Mutations in a minibinder for a single-stranded DNA-binding protein

The target was the single-stranded DNA-binding protein of Rheinheimera.

Target sequence: MATDTFILLSVSAGIMEEKGRDPMPYASIEVANVRAKDSSRDGRVVYGSPVLKLKLIDEQTGLPNIQLAKALAKADCYGKPVNFSGVYELAKVKGVEQMTFTVLDAELDAKPVPVKAAS

Starting binder sequence: SSEIEAVLNRLGMNSPFVLDPIRRALEHSGLSPEERRRLARRFAAAAKKTKSKKEFWEAFLDFLDAIQEAKRQ

This is the structural model for those sequences.
């Protein structure tokens, strides 16, 4: 179990309905790193903070954590740093192994890490 | 439990991928056995009325909400 801070950009959750597939719950967030940090991968250099898509999983059920997604949306913390807890894993994203962070919980009544100096 | 399995069979959803999360939600709830039985009966009643896989998942999510509400009491 790891704890990390990201700037919350958006929350997406519901029951996915696509032709030819069984309806399935889904829950994810889009975040940015708290501090802008240049990176390089696969010959591509990215300046600033790329948007990351993280899955929300209910550890007890193993299903997408729609309840956490609703709580994040209700907290109205968009554009603000939020402390998340979860697990870093190697996963294949479009055939490429990358480190990903799966979110299991969030500190919604916590004091987010500031992203800039107050003055 | 057997009531939920009948609903899953009717909907073509009877698999461990569906059954295990349902069972884990009750087992790890932290609620008293009496509350678990009450919520399980409420869920079964709602599930019996569902006519689609989507409606079933909606009823299950309502069930998870009811579990969380019960834990706050």
């Amino acid at each position: 179990m790891a704890t990390d801070t990201f700037i919350l950009l958006s929350v997406s959750a519901g029951i996915m309905e696509e032709k030819g597939r069984d309806p399935m719950p889904y829950a994810s967030i889009e975040v940015a790193n708290v501090r802008a940090k240049d990176s390089s991968r696969d010959g591509r250099v990215v300046y600033g903070s790329p948007v990351l898509k993280l899955k929300l999983i209910d550890e007890q059920t193993g299903l997408p954590n729609i309840q956490l997604a609703k709580a994040l949306a209700k907290a109205d913390c968009y554009g603000k740093p939020v402390n998340f807890s979860g697990v870093y894993e190697l996963a294949k994203v479009k055939g490429v192994e990358q480190m990903t962070f799966t979110v299991l919980d969030a500190e919604l009544d916590a004091k987010p890490v500031p992203v800039k100096a107050a003055s | 439990s057997s009531e939920i399995e009948a609903v899953l069979n009717r909907l073509g959803m009877n698999s461990p991928f569906v059954l295990d999360p349902i069972r884990r939600a009750l087992e790890h709830s932290g609620l008293s056995p009496e509350e678990r039985r009450r919520l399980a009966r409420r869920f079964a009643a709602a599930a019996k009325k569902t006519k689609s896989k989507k409606e079933f998942w909606e009823a299950f999510l309502d069930f998870l909400d009811a579990i969380q509400e019960a834990k706050r009491q």

All structures and outcomes here were computed rather than measured, so each effect on binding is a prediction.

The first trial made the mutation L61I in the binder's fourth helix. With it in place, the binder was predicted to outperform the starting design, and it became the parent, the design on which further mutations were made. Like leucine, isoleucine lay against target I15 and I66, while nearby binder L64 exchanged a backbone hydrogen bond to target Q67 for a packing contact. Branching closer to the backbone may have suited this hydrophobic patch.

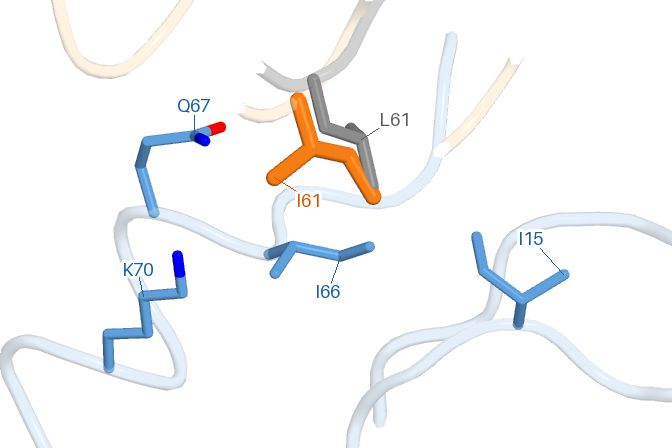
Binder mutation L61I beside target I15, I66, Q67 and K70, with the old side chain gray, the new one orange and target residues blue. Throughout, dashed lines are the polar contacts of just the one model drawn; the discussion ignores those that don't recur across predictions.

Relative to the parent, P21I, in the second helix, was expected to bind worse and was dropped. Proline had rested on target L63, and isoleucine reached T61 as well, so the contacts did not explain the loss.

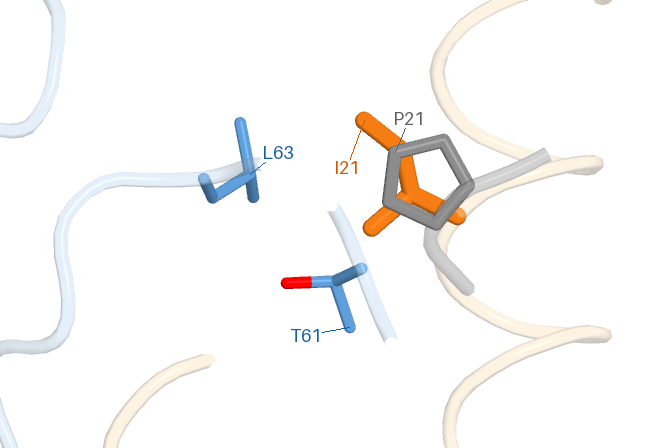
P21I beside target T61 and L63.

Trial 3 paired H28Y with W57Y, a large downgrade to predicted binding, and the parent stood. Binder H28 had lain against target Q60, while W57 had covered target I15, P25 and L63 and hydrogen-bonded to the backbone of P23. The mutant could not be placed reliably on the target. Tyrosine may have lacked the breadth and bonding geometry of the indole ring, but neither mutation was tested alone.

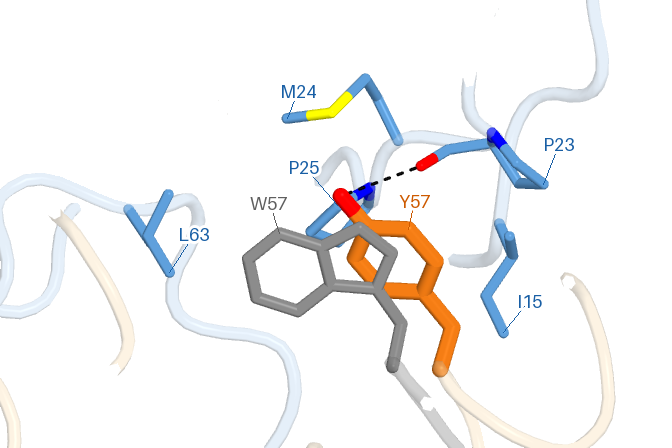
W57Y among target I15, P23, M24, P25 and L63.

As for D65R, in the fourth helix, the mutant was predicted to bind far more loosely and was discarded. Aspartate had formed a hydrogen bond with target Q67 and a salt bridge with K70. Arginine gave no dependable model of the complex, plausibly because it brought a positive charge up to that lysine.

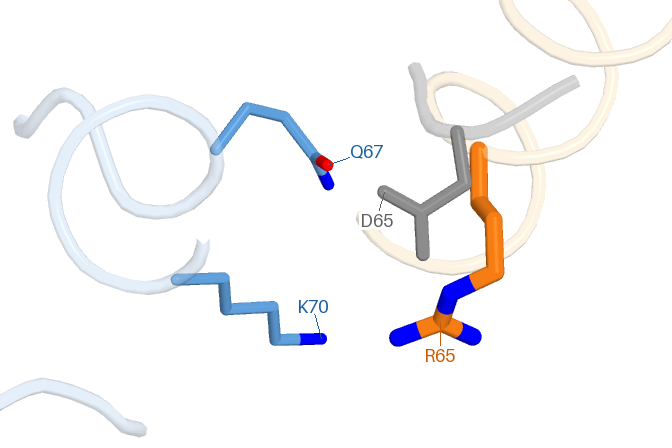
D65R beside target Q67 and K70.

With V7A and H28G in place, the binder far outperformed the parent in the predictions, and both mutations were carried forward. Position 7, in the first helix, had no lasting contact with the target before or after. Glycine at 28 only grazed target Q60, where histidine had packed, and binder R24 gained a backbone hydrogen bond to that glutamine. Removing the ring may have let the target loop settle against the second helix, although a contribution from V7A could not be excluded.

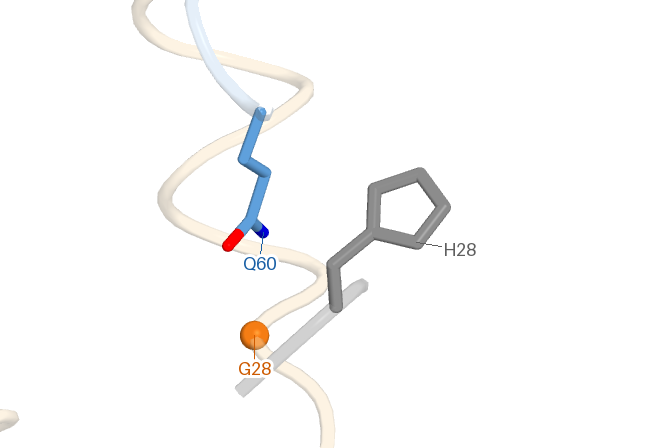
H28G beside target Q60.

Relative to this new parent, P21F with F60Y was expected to bind far worse, and neither was kept. Binder P21 had touched target T61 and L63, and binder F60 had also leaned on L63. No trustworthy complex emerged. Enlarging both side chains may have crowded the loop, but their effects were not separated.

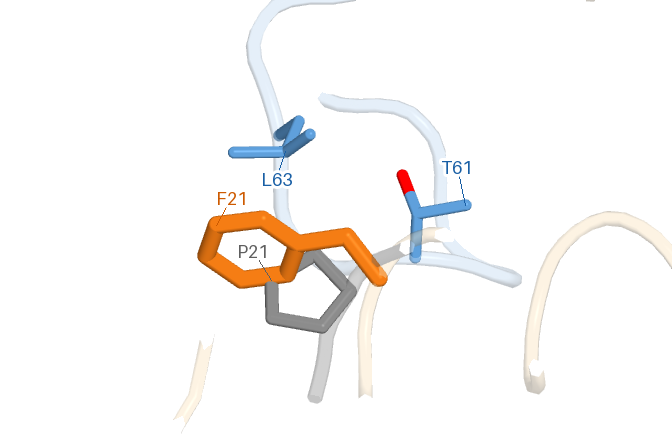
P21F beside target T61 and L63.

Trial 7 combined R24F and A25G in the second helix, a severe downgrade to modelled binding that was rejected. Arginine had lain along target Q60 and T61, with backbone-mediated hydrogen bonds to both, while alanine had only brushed them. The mutant's position on the target was uncertain. A phenyl ring cannot donate hydrogen bonds as arginine does, and glycine can loosen a helix, so either mutation could have been responsible.

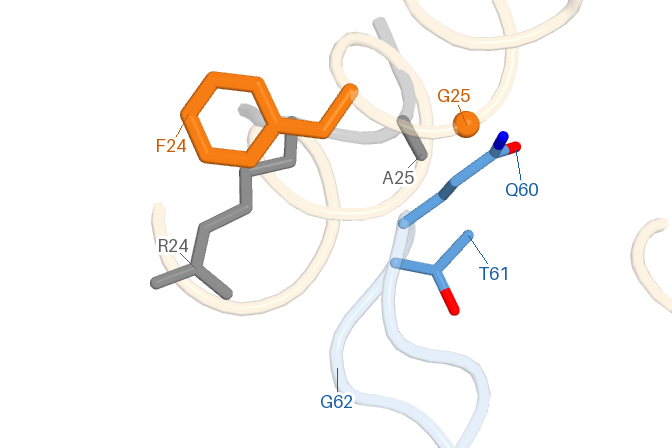
R24F and A25G beside target Q60, T61 and G62.

Given P33E and F60M, the binder was predicted to hold the target more tightly, and it became the parent. Position 33, in the third helix, made no persistent target contact as either residue. Methionine at 60 touched target L63 more lightly than phenylalanine had, and binder L64 lost its packing against target Q67. This thinner contact did not account for the gain, which could not be assigned to either mutation.

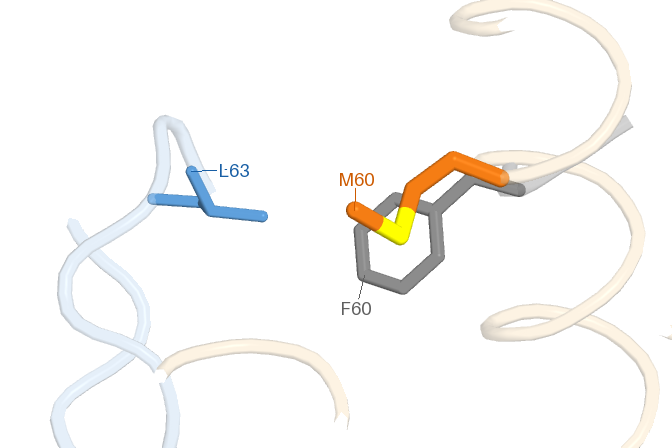
F60M beside target L63.

With P21H in place, the binder fell far below the parent in predicted binding and was set aside. Histidine kept proline's contact with target L63, reached G62, and replaced packing on T61 with a hydrogen bond to its backbone. Binder W57 also gained contact with target M24. The added contacts left the loss unexplained, a reminder that touching more of a target need not mean fitting it better.

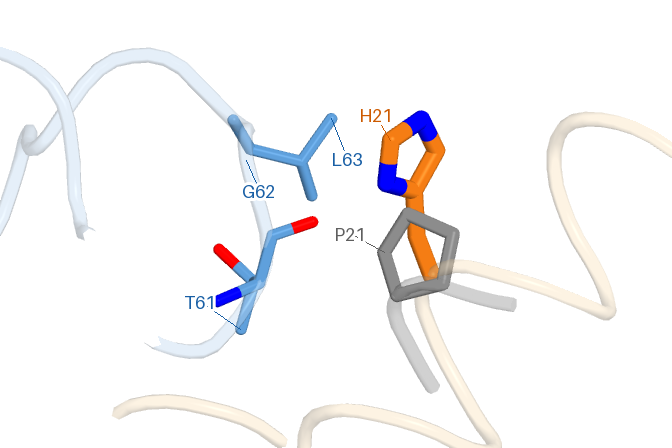
P21H beside target T61, G62 and L63.

Compared with the parent, K54E with I61L was expected to bind far worse and was not retained. Binder K54 had packed against target I15, E17 and P23 and formed a salt bridge with E17, while binder I61 had covered target I15 and I66. The mutant found no convincing placement. Leucine at 61 had been compatible with a complex in the starting design, so repulsion between the new glutamate and target E17 seemed the likelier main cause, though it was not isolated.

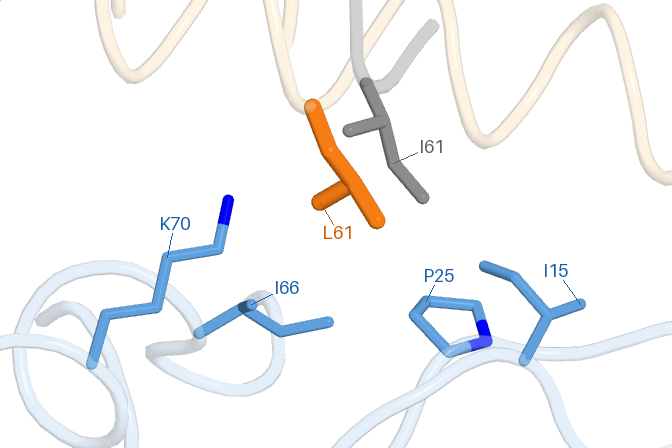
I61L among target I15, P25, I66 and K70.

Trial 11, E35T, was neutral for predicted binding, and the parent stayed as it was. Neither glutamate nor threonine at this third-helix position engaged the target consistently.

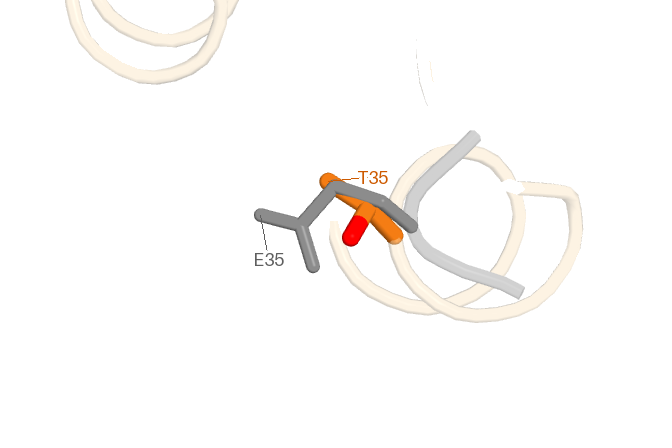
E35T, with no target residue near enough to be drawn.

When P21I was combined with T50A, the binder was predicted to hold the target more loosely, and both were dropped. Isoleucine met target T61 and L63 just as proline had, and binder loop position 50 had no regular target contact in either form. The contacts offered no explanation, but the result echoed that of P21I alone.

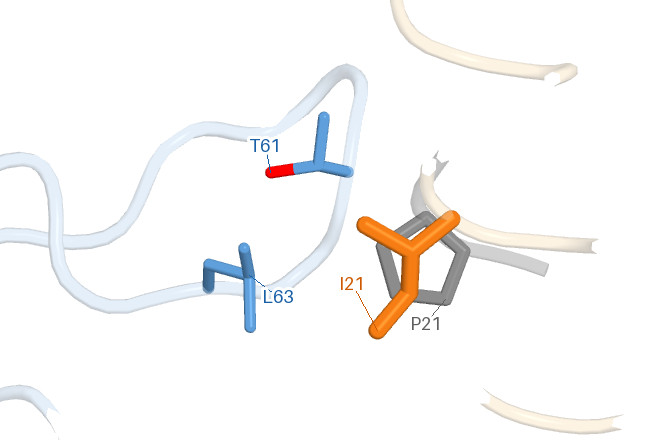
P21I beside target T61 and L63.

With A25H in place, the binder was computed to underperform the parent by a wide margin, so alanine stayed. Its methyl group had just reached target T61, and with histidine the complex could not be modelled with confidence. There was probably too little room for a ring between the second helix and the target loop.

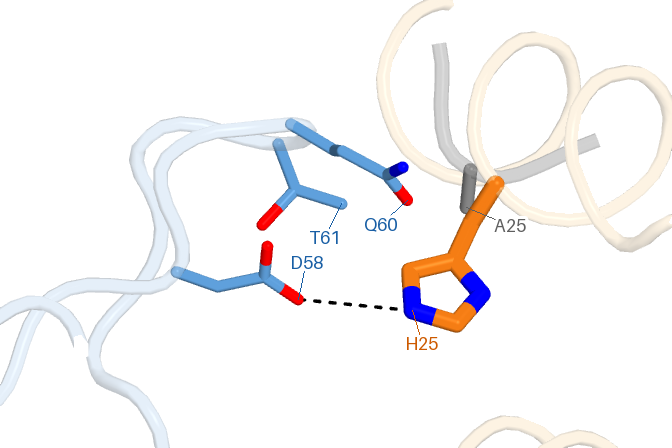
A25H beside target D58, Q60 and T61.

Relative to the parent, P21N with M60L was expected to bind worse and was not adopted. Asparagine kept contact with target L63 and, like histidine earlier, traded packing on T61 for a hydrogen bond to its backbone. Leucine at 60 skimmed target L63 as methionine had, and binder R24 gained a hydrogen bond to the backbone of target E59. The new bonds brought no net benefit, and the source of the loss remained unclear.

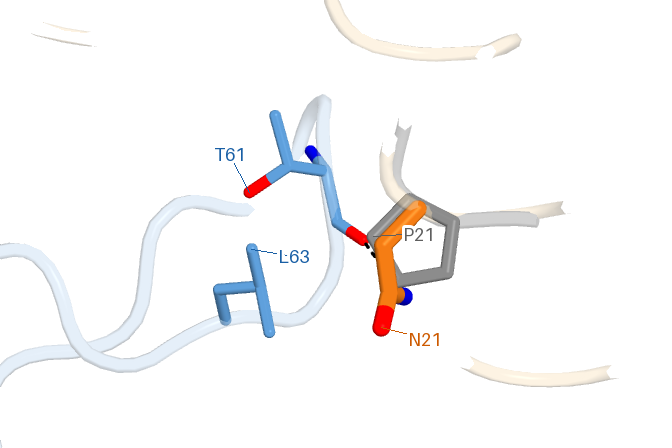
P21N beside target T61 and L63.

Trial 15 joined A25Q to E58V, a large downgrade to predicted binding that left the parent unchanged. Glutamine pressed against target T61, which alanine had only grazed, while valine largely gave up the contact of binder E58 with target I15. Binder D65 also lost its hydrogen bond to target Q67. Crowding at position 25 would agree with A25H, but reduced packing at 58 could have mattered too.

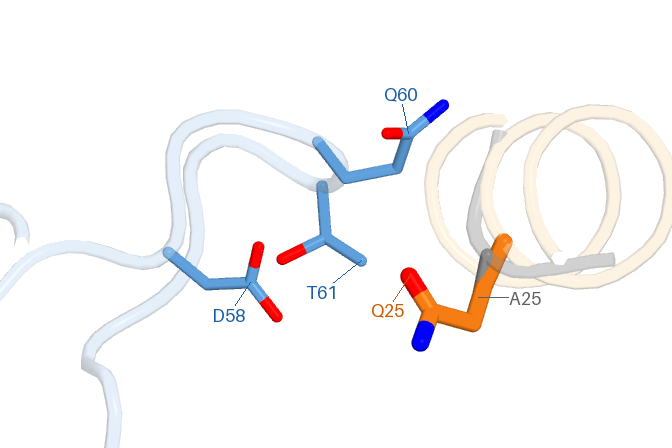
A25Q beside target D58, Q60 and T61.

As for P21K, the mutant was predicted to bind about as well as the parent, and proline was retained. Lysine lay against target L63 and hydrogen-bonded to the backbone of T61, while binder W57 gained contact with target M24. Histidine had made much the same contacts and fared far worse. Perhaps the flexible lysine chain adapted to the loop more easily than rings or branched side chains did.

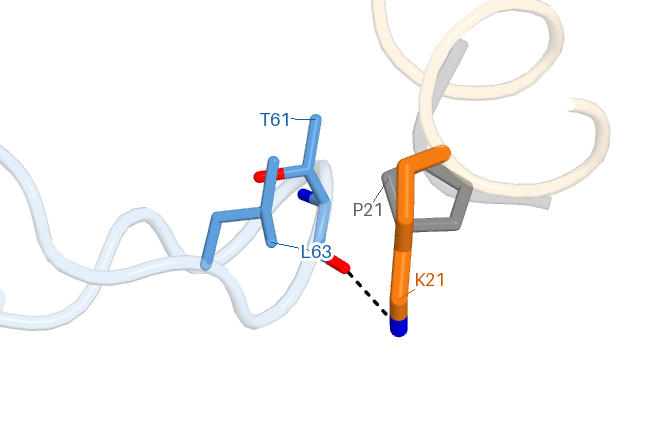
P21K beside target T61 and L63.

With N9R and R42N in place, the binder roughly matched the parent in predicted binding and did not replace it. These positions, in the first and third helices, had no sustained contact with the target before or after, and together the mutations left the net charge unchanged.

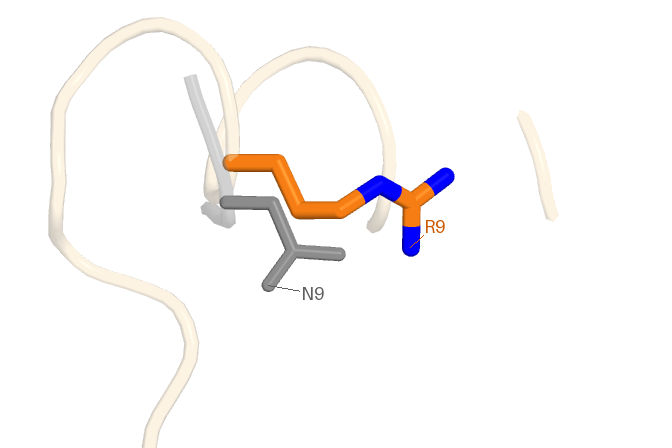
N9R, with no target residue near enough to be drawn.

Relative to the parent, G28V was expected to bind worse, and glycine was kept. Valine restored the packing against target Q60 that glycine had nearly abolished. Because this mutation came alone, it supported the inference that the second helix met the target loop better without bulk at position 28.

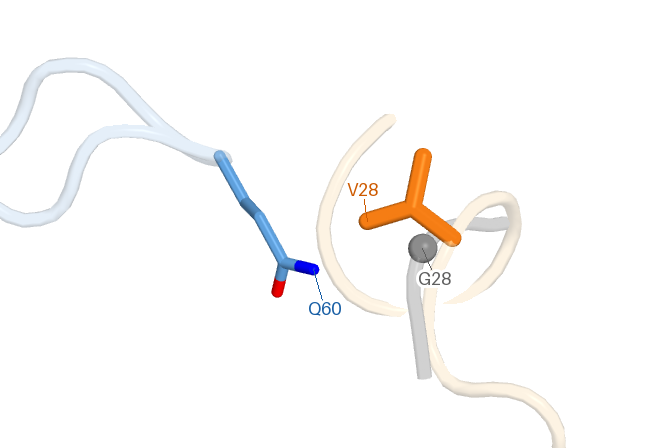
G28V beside target Q60.

The best design overall came from trial 8 and carried V7A, H28G, P33E, F60M and L61I. It was predicted to bind far better than the starting design, and its interface was modelled with confidence.

Final binder sequence: SSEIEAALNRLGMNSPFVLDPIRRALEGSGLSEEERRRLARRFAAAAKKTKSKKEFWEAMIDFLDAIQEAKRQ

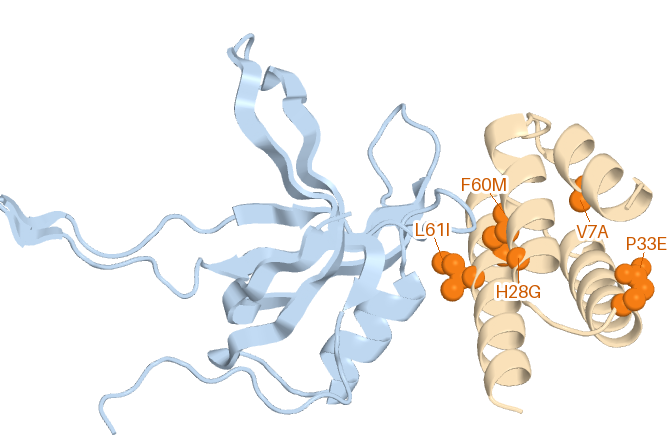
The whole final complex, with the target pale blue, the binder pale orange and the side chains that differ from the start as orange spheres.

The predictions favored a binder whose fourth helix carried most of the interface. Its hydrophobic center was W57, which spanned target I15, P25 and L63 and hydrogen-bonded to the backbone of P23, together with isoleucine rather than leucine at 61, against target I15 and I66. Around these lay complementary charges, with binder K53, K54 and D65 facing target D22, E17 and K70, respectively. Binder E58 added packing on target I15, and binder D65 and Q68 engaged target Q67. Charge reversal at 65 was strongly disfavored, as were the double mutants that reversed the charge at 54 or replaced W57 or E58.

Against the target loop from Q60 to L63, the predictions favored arginine at binder position 24 with compact neighbors: proline at 21, where lysine was also tolerated, alanine at 25 and glycine at 28. Light contact from methionine sufficed at 60. They argued against rings or branched side chains at 21 and against added bulk at 25 or 28, even where these made new contacts with the loop.